Designing a minibinder against Cmr5

How can a small protein cover exposed nonpolar side chains while still giving partners to the polar groups among them? That is the problem at a largely helical site on Cmr5, a CRISPR type III-B/RAMP module-associated protein from Kyrpidia. Every structure and outcome here is computed, and none is measured.

Target sequence: MQTRQQQWARDVYEKIDRVEKRSREEQKDYGRICVSFPALLHASGLCQAVAFCQAKGSAPGREHFIQFLNDLADTVGVDHSWTVAREADLVQYMRLTQRVMQAATWYKRYAEAILKVQPGED

Starting binder sequence: EIEEIKRFIKMLKGQERNQKKLLEYLEKYGDPAEVKQAKKWLKEIKERLKKAEKALEKELKKEQ

The two are predicted to dock like this:
């Protein structure tokens, strides 16, 4: 059995690889979220970070926020609604936050390495 | 367990500090909806911090 980190690294790679096949504009849009999300999560918390992306993704032309949230949810094994972030008890929320941070770090690293997206790039 | 909760409390305290600064800024320069949302987020962080501190106390009692 592979470790959780090995499974997540492979899963994230596959998702980033599919984004790499899209237009450069799409790659940059998705990659900017990947690169910024770990800091957002750390500074604001899981529930707030998810709510931010959901709000941004409700606007036309911003669907990549929802795409990222769906991909992240698949990686950590939660529903795309992210209801668990709002309803989990403290221990579950603490553990989910740690899992999401670890997975989001893979997304950031692959976005930098494969999509060639850097913080603050327009 | 105990160290995991301690790290989480440290993170929550940082988040509380950040949210307090944001709320202070928004009370001076933001609109009422922004202030209301920032107050809601700060309250939620404080509630999680209180619960985390209680959980730490409970885990420390298991060491007795």
């Amino acid at each position: 059995m592979q470790t959780r980190q090995q499974q997540w690294a492979r899963d994230v790679y596959e998702k980033i690889d599919r984004v790499e096949k899209r237009s450069r504009e799409e790659q940059k849009d998705y990659g900017r979220i990947c690169v910024s999300f770990p800091a957002l999560l750390h500074a604001s918390g899981l529930c707030q970070a998810v709510a931010f992306c959901q709000a941004k993704g409700s606007a036309p032309g911003r669907e990549h926020f929802i795409q990222f949230l769906n991909d992240l949810a698949d990686t950590v094994g939660v529903d795309h609604s992210w209801t668990v972030a709002r309803e989990a008890d403290l221990v579950q929320y603490m553990r989910l936050t740690q899992r999401v941070m670890q997975a989001a770090t893979w997304y950031k690293r692959y976005a930098e390495a494969i999509l060639k997206v850097q913080p603050g790039e327009d | 367990e105990i160290e995991e909760i301690k790290r989480f409390i440290k993170m929550l305290k940082g988040q509380e500090r950040n949210q307090k600064k944001l709320l202070e800024y928004l009370e001076k320069y933001g609109d009422p909806a922004e202030v209301k949302q920032a107050k809601k987020w700060l309250k939620e962080i404080k509630e999680r911090l209180k619960k985390a501190e209680k959980a730490l106390e409970k885990e420390l009692k298991k060491e007795q």

The binder has 64 residues and two helices. On the first, Glu4 and Phe8 meet the target's stretch from Leu90 to Arg95, while Gln15 and Asn18 hydrogen-bond to the target's backbone. The second contributes Trp41, Arg48 and Ala52. Each round mutates the working design, the best binder so far, and is judged against it.

Round 1. What happens with tryptophan in place of both Phe8 and Lys51?

Result: Predicted binding is reduced, and the mutations are dropped. Phe8 originally rests against the target's Leu90, Tyr93 and Met94, while Lys51 grazes that same leucine. The variant cannot be placed reliably. Two bulky rings may crowd this patch, though neither is tested alone.

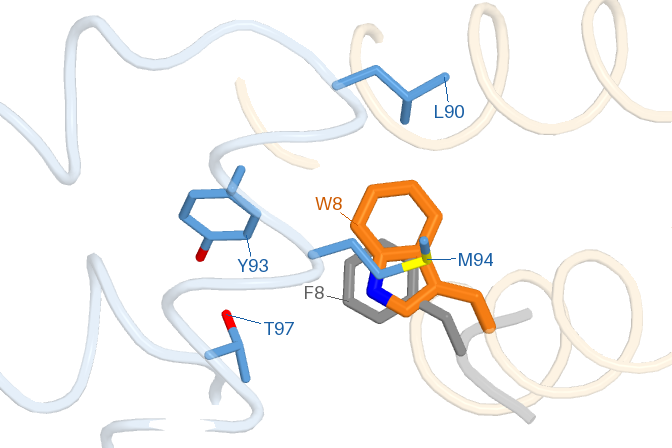
Tryptophan in place of Phe8 near target Leu90, Tyr93 and Met94, with the old side chain gray, the new one orange and target residues blue. In every panel, a dashed line is a polar contact in that particular model; the discussion ignores those that don't recur across predictions.

Round 2. What about leucine in place of Ile5 and threonine in place of Asp31?

Result: The modelled interface improves, and both mutations enter the working design. Ile5 only brushes target Met94, whereas leucine, branching farther from the backbone, packs against it. Loop position 31 makes no lasting contact either way. Leucine is the likelier contributor, but the two are not separated.

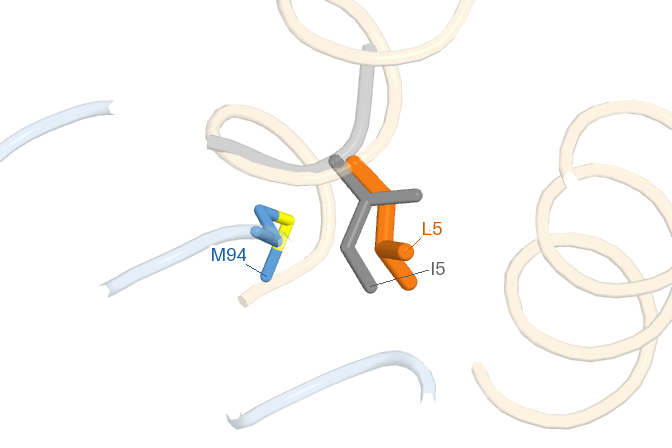
Leucine in place of Ile5, beside target Met94.

Round 3. What does serine in place of Gln15 do?

Result: The modelled interface deteriorates sharply, so Gln15 stays. Glutamine hydrogen-bonds to the backbone of target His42 and lies against target Ser44 and Gly45. With serine, no dependable pose emerges. Its hydroxyl can form hydrogen bonds too, but probably cannot reach this far.

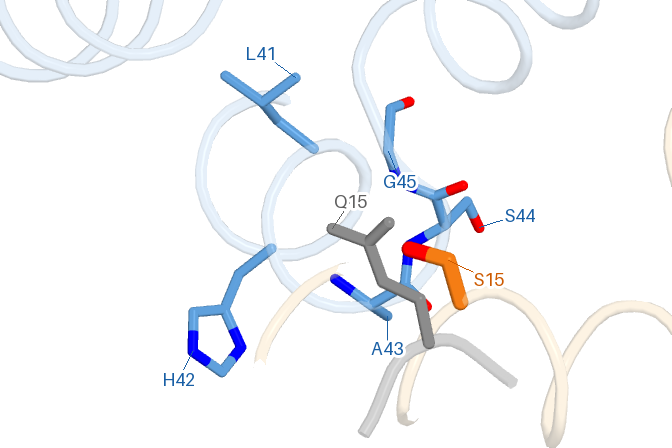
Serine in place of Gln15, with target Leu41 through Gly45.

Round 4. How does leucine in place of Met11 fare?

Result: Predicted binding is improved, and Leu11 is carried forward. The side chain's contact shifts from target Thr97 to target His42. Leucine is less flexible than methionine and may settle more neatly against the histidine ring.

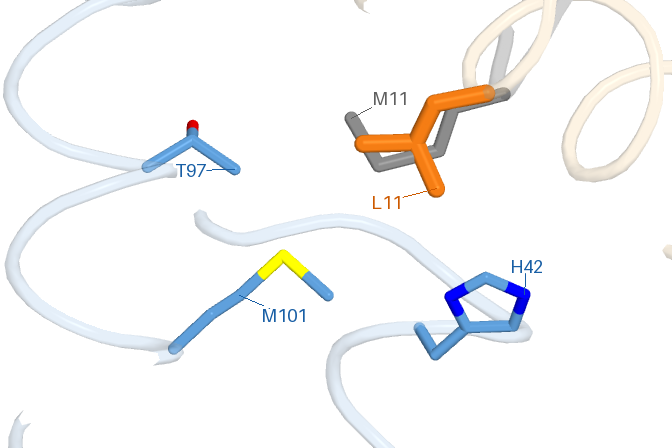
Leucine in place of Met11, among target His42, Thr97 and Met101.

Round 5. What follows from valine in place of Arg48 and glycine in place of Ala55?

Result: Predicted binding is greatly reduced, and neither is kept. Valine touches target Tyr93, as arginine does, while glycine gives up alanine's faint contact with target Leu90. Glycine also tends to loosen helices, which may matter here, but either mutation could be responsible.

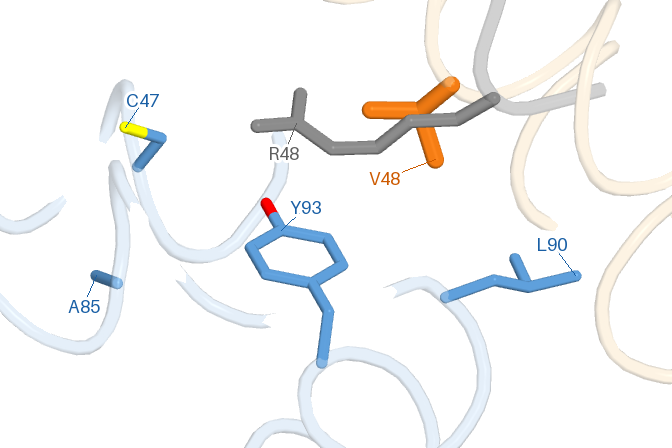
Valine in place of Arg48, near target Leu90 and Tyr93.

Round 6. What is the effect of tyrosine in place of Gln15 and serine in place of Trp41?

Result: The modelled interface deteriorates badly, and the pair is discarded. Beforehand, Gln15 bonds to the backbone of target His42 and Trp41 leans on target Gln48. Afterward, the binder's placement is uncertain. Losing both an amide and a broad packing surface plausibly explains this.

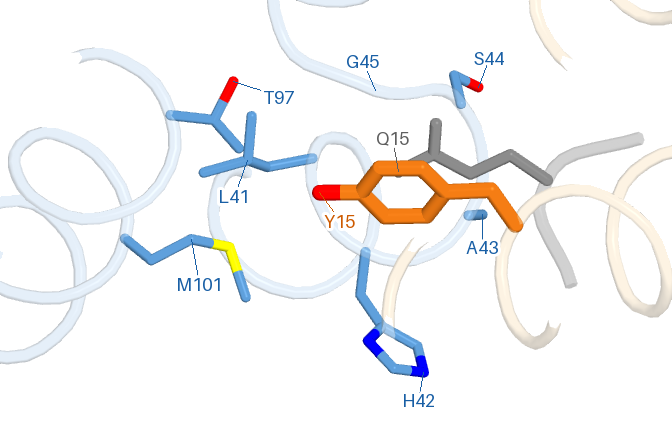
Tyrosine in place of Gln15, with target Leu41 through Gly45.

Round 7. What comes of histidine in place of Asn18?

Result: Predicted binding is essentially unchanged, and the working design retains Asn18. A hydrogen bond to the backbone of target Ala43 gives way to packing against that residue. Elsewhere, Leu11 picks up target Met101 and Lys51 meets target Leu90. The added packing may offset the lost bond.

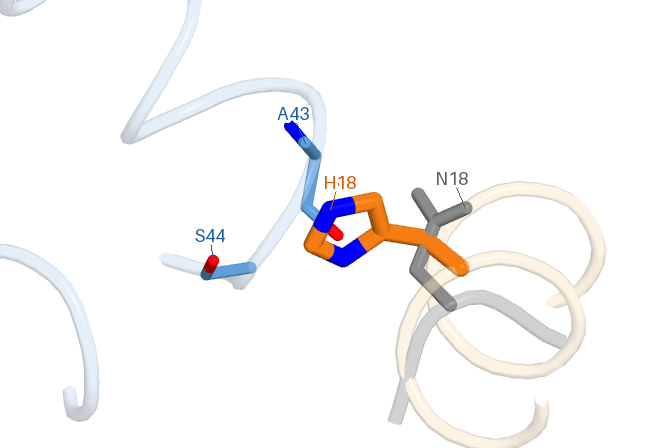
Histidine in place of Asn18, beside target Ala43 and Ser44.

Round 8. How do histidine in place of Gln15 and leucine in place of Ala52 perform?

Result: Predicted binding is reduced by a wide margin, so both are rejected. The variant has no trustworthy pose. Histidine may be unable to copy glutamine's bond to the backbone of target His42, and leucine may be too large where alanine sits against target Leu90.

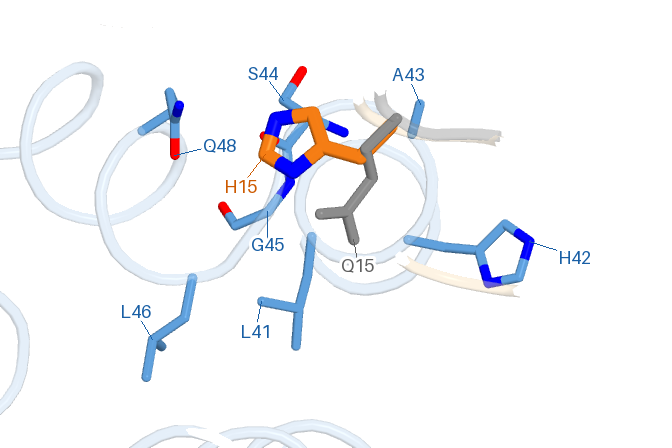
Histidine in place of Gln15 near target His42 through Gly45, laid onto the earlier design's pose.

Round 9. What happens with aspartate in place of Leu5 and alanine in place of Leu11?

Result: The modelled interface deteriorates severely, and both leucines remain. Leu5 lightly touches target Met94 and Leu11 rests on target His42, but the variant finds no convincing position. A charge beside methionine and a much shorter side chain beside histidine could each weaken nonpolar packing.

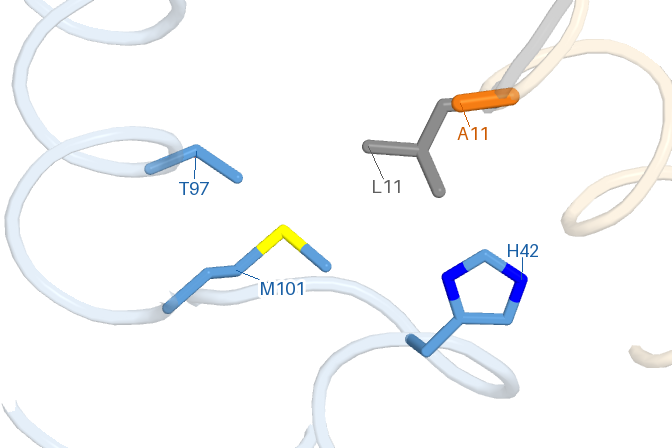
Alanine in place of Leu11 near target His42, Thr97 and Met101, laid onto the earlier design's pose.

Round 10. What about glycine in place of Arg48?

Result: This mutation leaves predicted binding greatly reduced and is dropped. Arginine packs against target Tyr93, whereas the glycine variant cannot be positioned with confidence. Removing the side chain presumably uncovers the tyrosine and may also destabilize the binder's second helix.

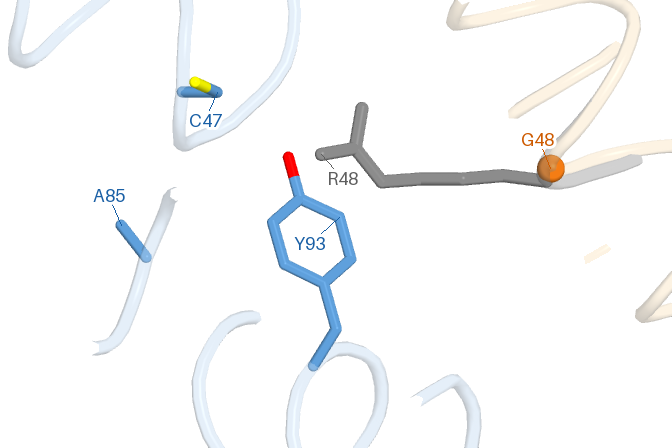
Glycine in place of Arg48, near target Cys47, Ala85 and Tyr93.

Round 11. What do leucine in place of Glu1 and arginine in place of Lys21 do?

Result: Predicted binding is improved, and the working design takes both. At the binder's tip, Glu1 has no steady partner, but leucine reaches target Val91, a natural nonpolar match. Lys51 also gains contact with target Leu90. Position 21 stays out of the interface, so leucine seems the likelier cause, although it is not isolated.

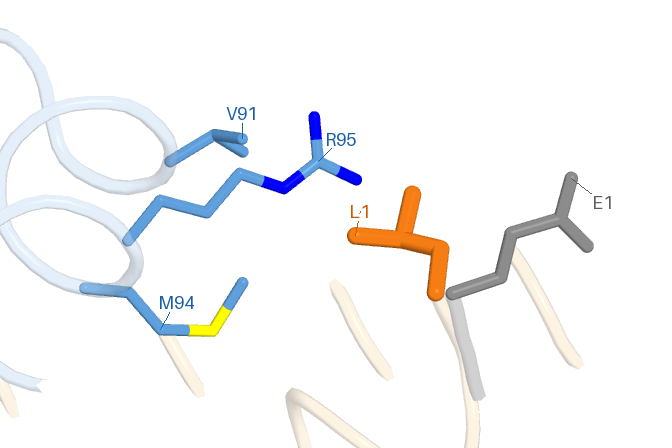
Leucine in place of Glu1, near target Val91, Met94 and Arg95.

Round 12. How do phenylalanine in place of Arg48 and methionine in place of Lys51 fare?

Result: The modelled interface deteriorates markedly, and neither is adopted. Position 48 still meets target Tyr93, and position 51 still meets target Leu90. Two positive charges are gone, but the contacts themselves do not explain the decline.

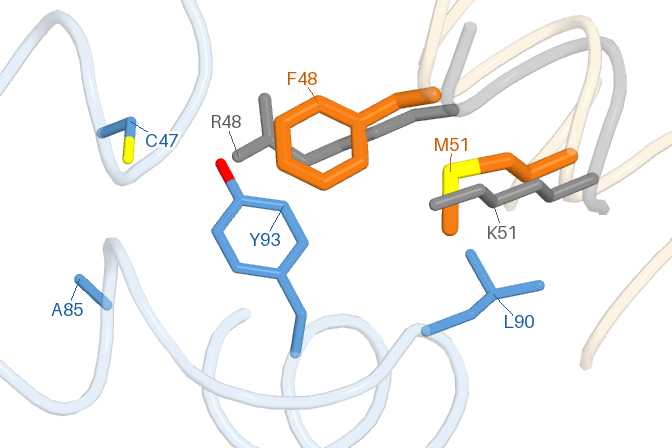
Phenylalanine in place of Arg48 and methionine in place of Lys51, near target Leu90 and Tyr93.

Round 13. What is the effect of tryptophan in place of Glu4?

Result: Predicted binding is steeply reduced, so Glu4 stays. Tryptophan preserves packing on target Met94 and adds target Gln98, but cannot form glutamate's salt bridge with target Arg95. Lys51 also loses target Leu90. The charge pair appears to be worth more than the extra surface.

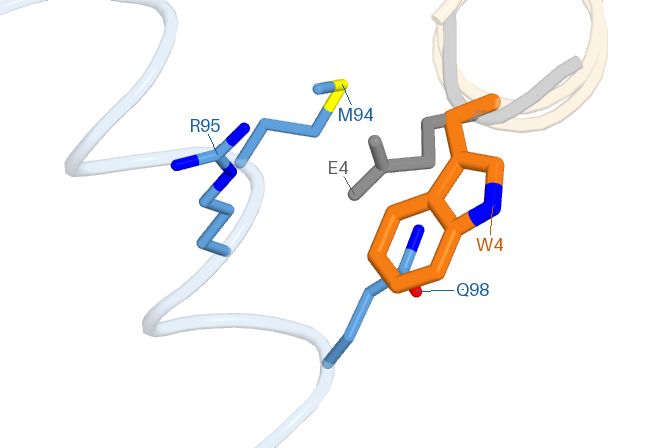
Tryptophan in place of Glu4, near target Met94, Arg95 and Gln98.

Round 14. What follows from phenylalanine in place of Leu1, glutamate in place of Leu11, serine in place of Asn18 and tryptophan in place of Arg48?

Result: The modelled interface deteriorates heavily, and all four are discarded. Phe1 adds target Met94, Trp48 spreads onto target Asp89 and Leu90, and Trp41 and Glu44 make new contacts. However, Glu11 loses target His42 and Met101, Leu5 leaves target Met94, and positions 15 and 18 both lose their bonds to the target's backbone. The losses along the first helix seem to outweigh the gains, though no single mutation can be blamed.

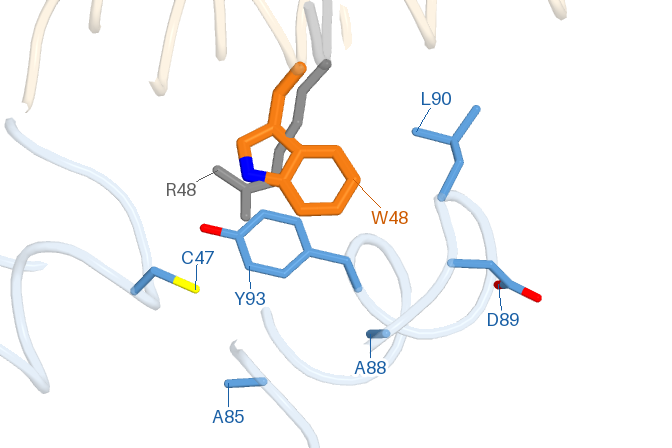
Tryptophan in place of Arg48, near target Asp89, Leu90 and Tyr93.

Round 15. What comes of tryptophan in place of both Glu4 and Ala52?

Result: Predicted binding is again greatly reduced, and the pair is rejected. No reliable pose is found. Trp4, already costly alone, removes the charge that pairs with target Arg95. Trp52 may crowd target Leu90, but its share is unknown.

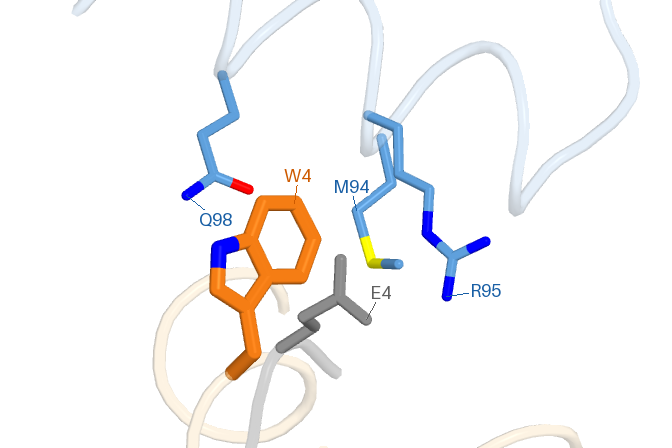
Tryptophan in place of Glu4 near target Met94, Arg95 and Gln98, laid onto the earlier design's pose.

Round 16. What about isoleucine in place of Leu11 and arginine in place of Gln15?

Result: The modelled interface deteriorates substantially, and neither is kept. Arginine maintains the bond to the backbone of target His42, and Glu44 gains one to target Gln48. Yet isoleucine loses leucine's packing on target His42 and Met101, and Asn18 loses its bond to target Ala43. Side-chain shape may matter at position 11, although arginine could also disturb the fit.

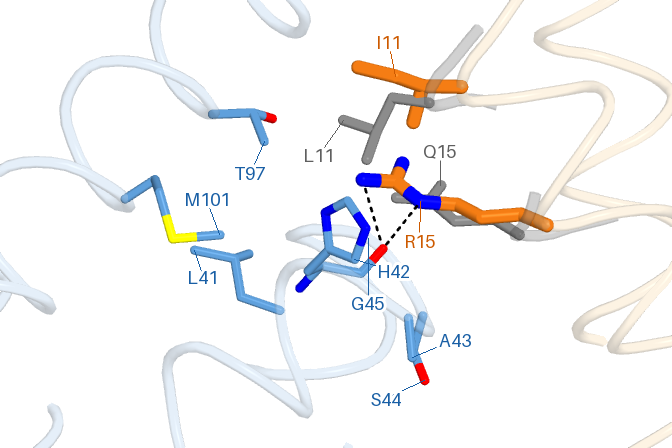
Arginine in place of Gln15 and isoleucine in place of Leu11, near target His42, Ala43, Ser44 and Met101.

Round 17. What happens with histidine in place of Leu26 and isoleucine in place of Leu60?

Result: Predicted binding is improved, and both join the working design. Neither position makes steady contact with the target before or after. Glu44 gains a hydrogen bond to target Gln48, but that bond also appears in rejected variants, so the contacts leave this gain largely unexplained.

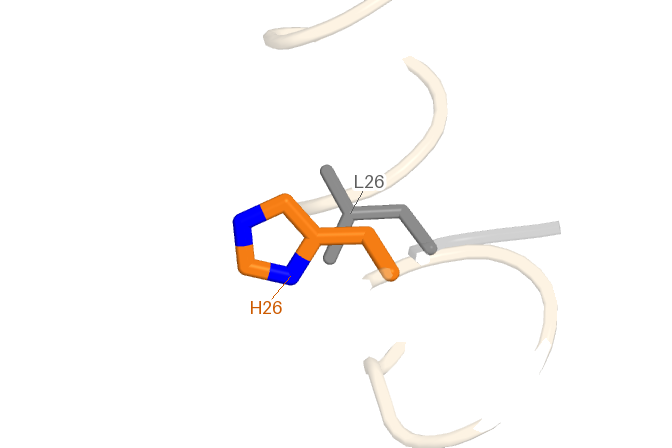
Histidine in place of Leu26, with no target residue close enough to draw.

Round 18. How do serine in place of Leu11 and lysine in place of Gln15 perform?

Result: Predicted binding is reduced, and the working design stands. Lysine still bonds to the backbone of target His42, Gln19 gains a bond to target Ser44, and Leu1 touches target Val91. Serine, however, loses leucine's contact with target His42. That missing packing is a plausible cause, though lysine may contribute.

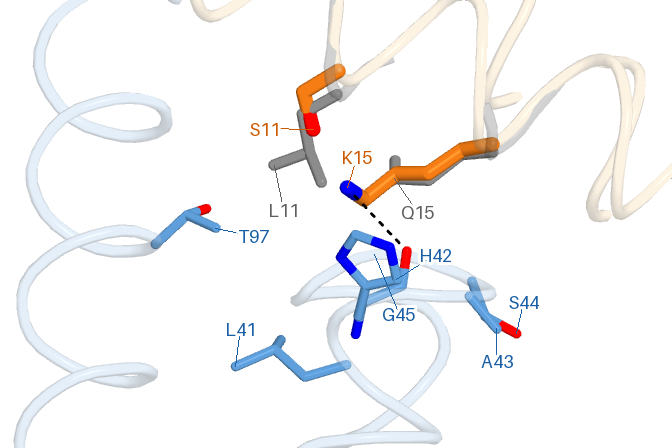
Lysine in place of Gln15 and serine in place of Leu11, with target Leu41 through Gly45.

Round 19. What is the effect of histidine in place of Asn18, threonine in place of Arg48, glutamine in place of Glu53 and valine in place of Ala55?

Result: The modelled interface improves, and all four are carried forward. Valine packs against target Leu90, which alanine only skims. Threonine keeps contact with target Tyr93, histidine lies on target Ala43 without the backbone bond, and position 53 has no steady partner. Trp41 extends to target Ser44 and Phe52, and Leu1 meets target Val91. Since His18 alone makes little difference, fuller packing along the second helix may explain the gain, but no one mutation can claim it.

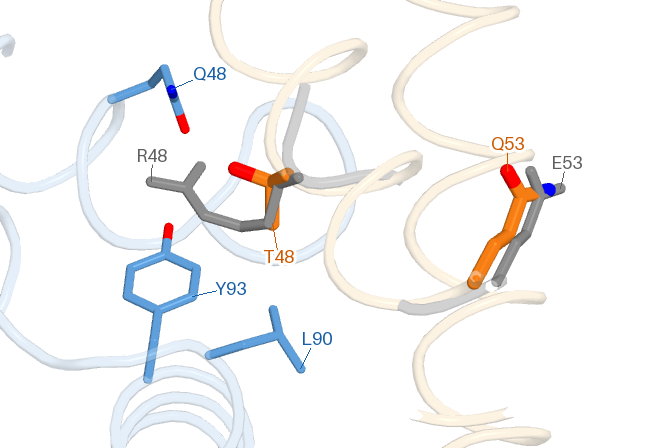
Threonine in place of Arg48 and glutamine in place of Glu53, with target Gln48, Leu90 and Tyr93.

The design from round 19 is the best overall. Its interface is confidently modelled, and its predicted binding is greatly improved over the start.

Final binder sequence: LIEELKRFIKLLKGQERHQKRLLEYHEKYGTPAEVKQAKKWLKEIKETLKKAQKVLEKEIKKEQ

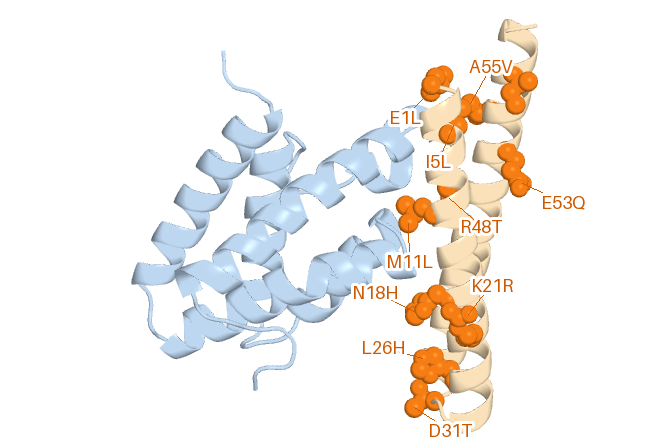
The final complex, with the target pale blue, the binder pale orange and side chains that differ from the start as orange spheres.

What does this target want from a binder? The predictions favor nonpolar packing held in register by polar contacts. On the binder's first helix, they favor glutamate at position 4, opposite target Arg95, and glutamine at 15, reaching the backbone of target His42. Leucine suits position 11, against target His42 and Met101, while position 18 accepts asparagine or histidine. Leu1, Leu5 and Phe8 cover the target's Val91, Tyr93, Met94 and Thr97.

On the second helix, the favored arrangement puts Trp41 against target Ser44, Gln48 and Phe52, arginine or threonine at 48 against target Tyr93, and Lys51, Ala52 and Val55 around target Leu90.

The clearest things to avoid, each tested alone, are tryptophan at position 4, serine at 15 and glycine at 48. Combined mutations also argue, less firmly, against short or charged side chains at 11, aromatic rings at 48 and bulk at 52. Throughout, the predictions favor a close fit over sheer size.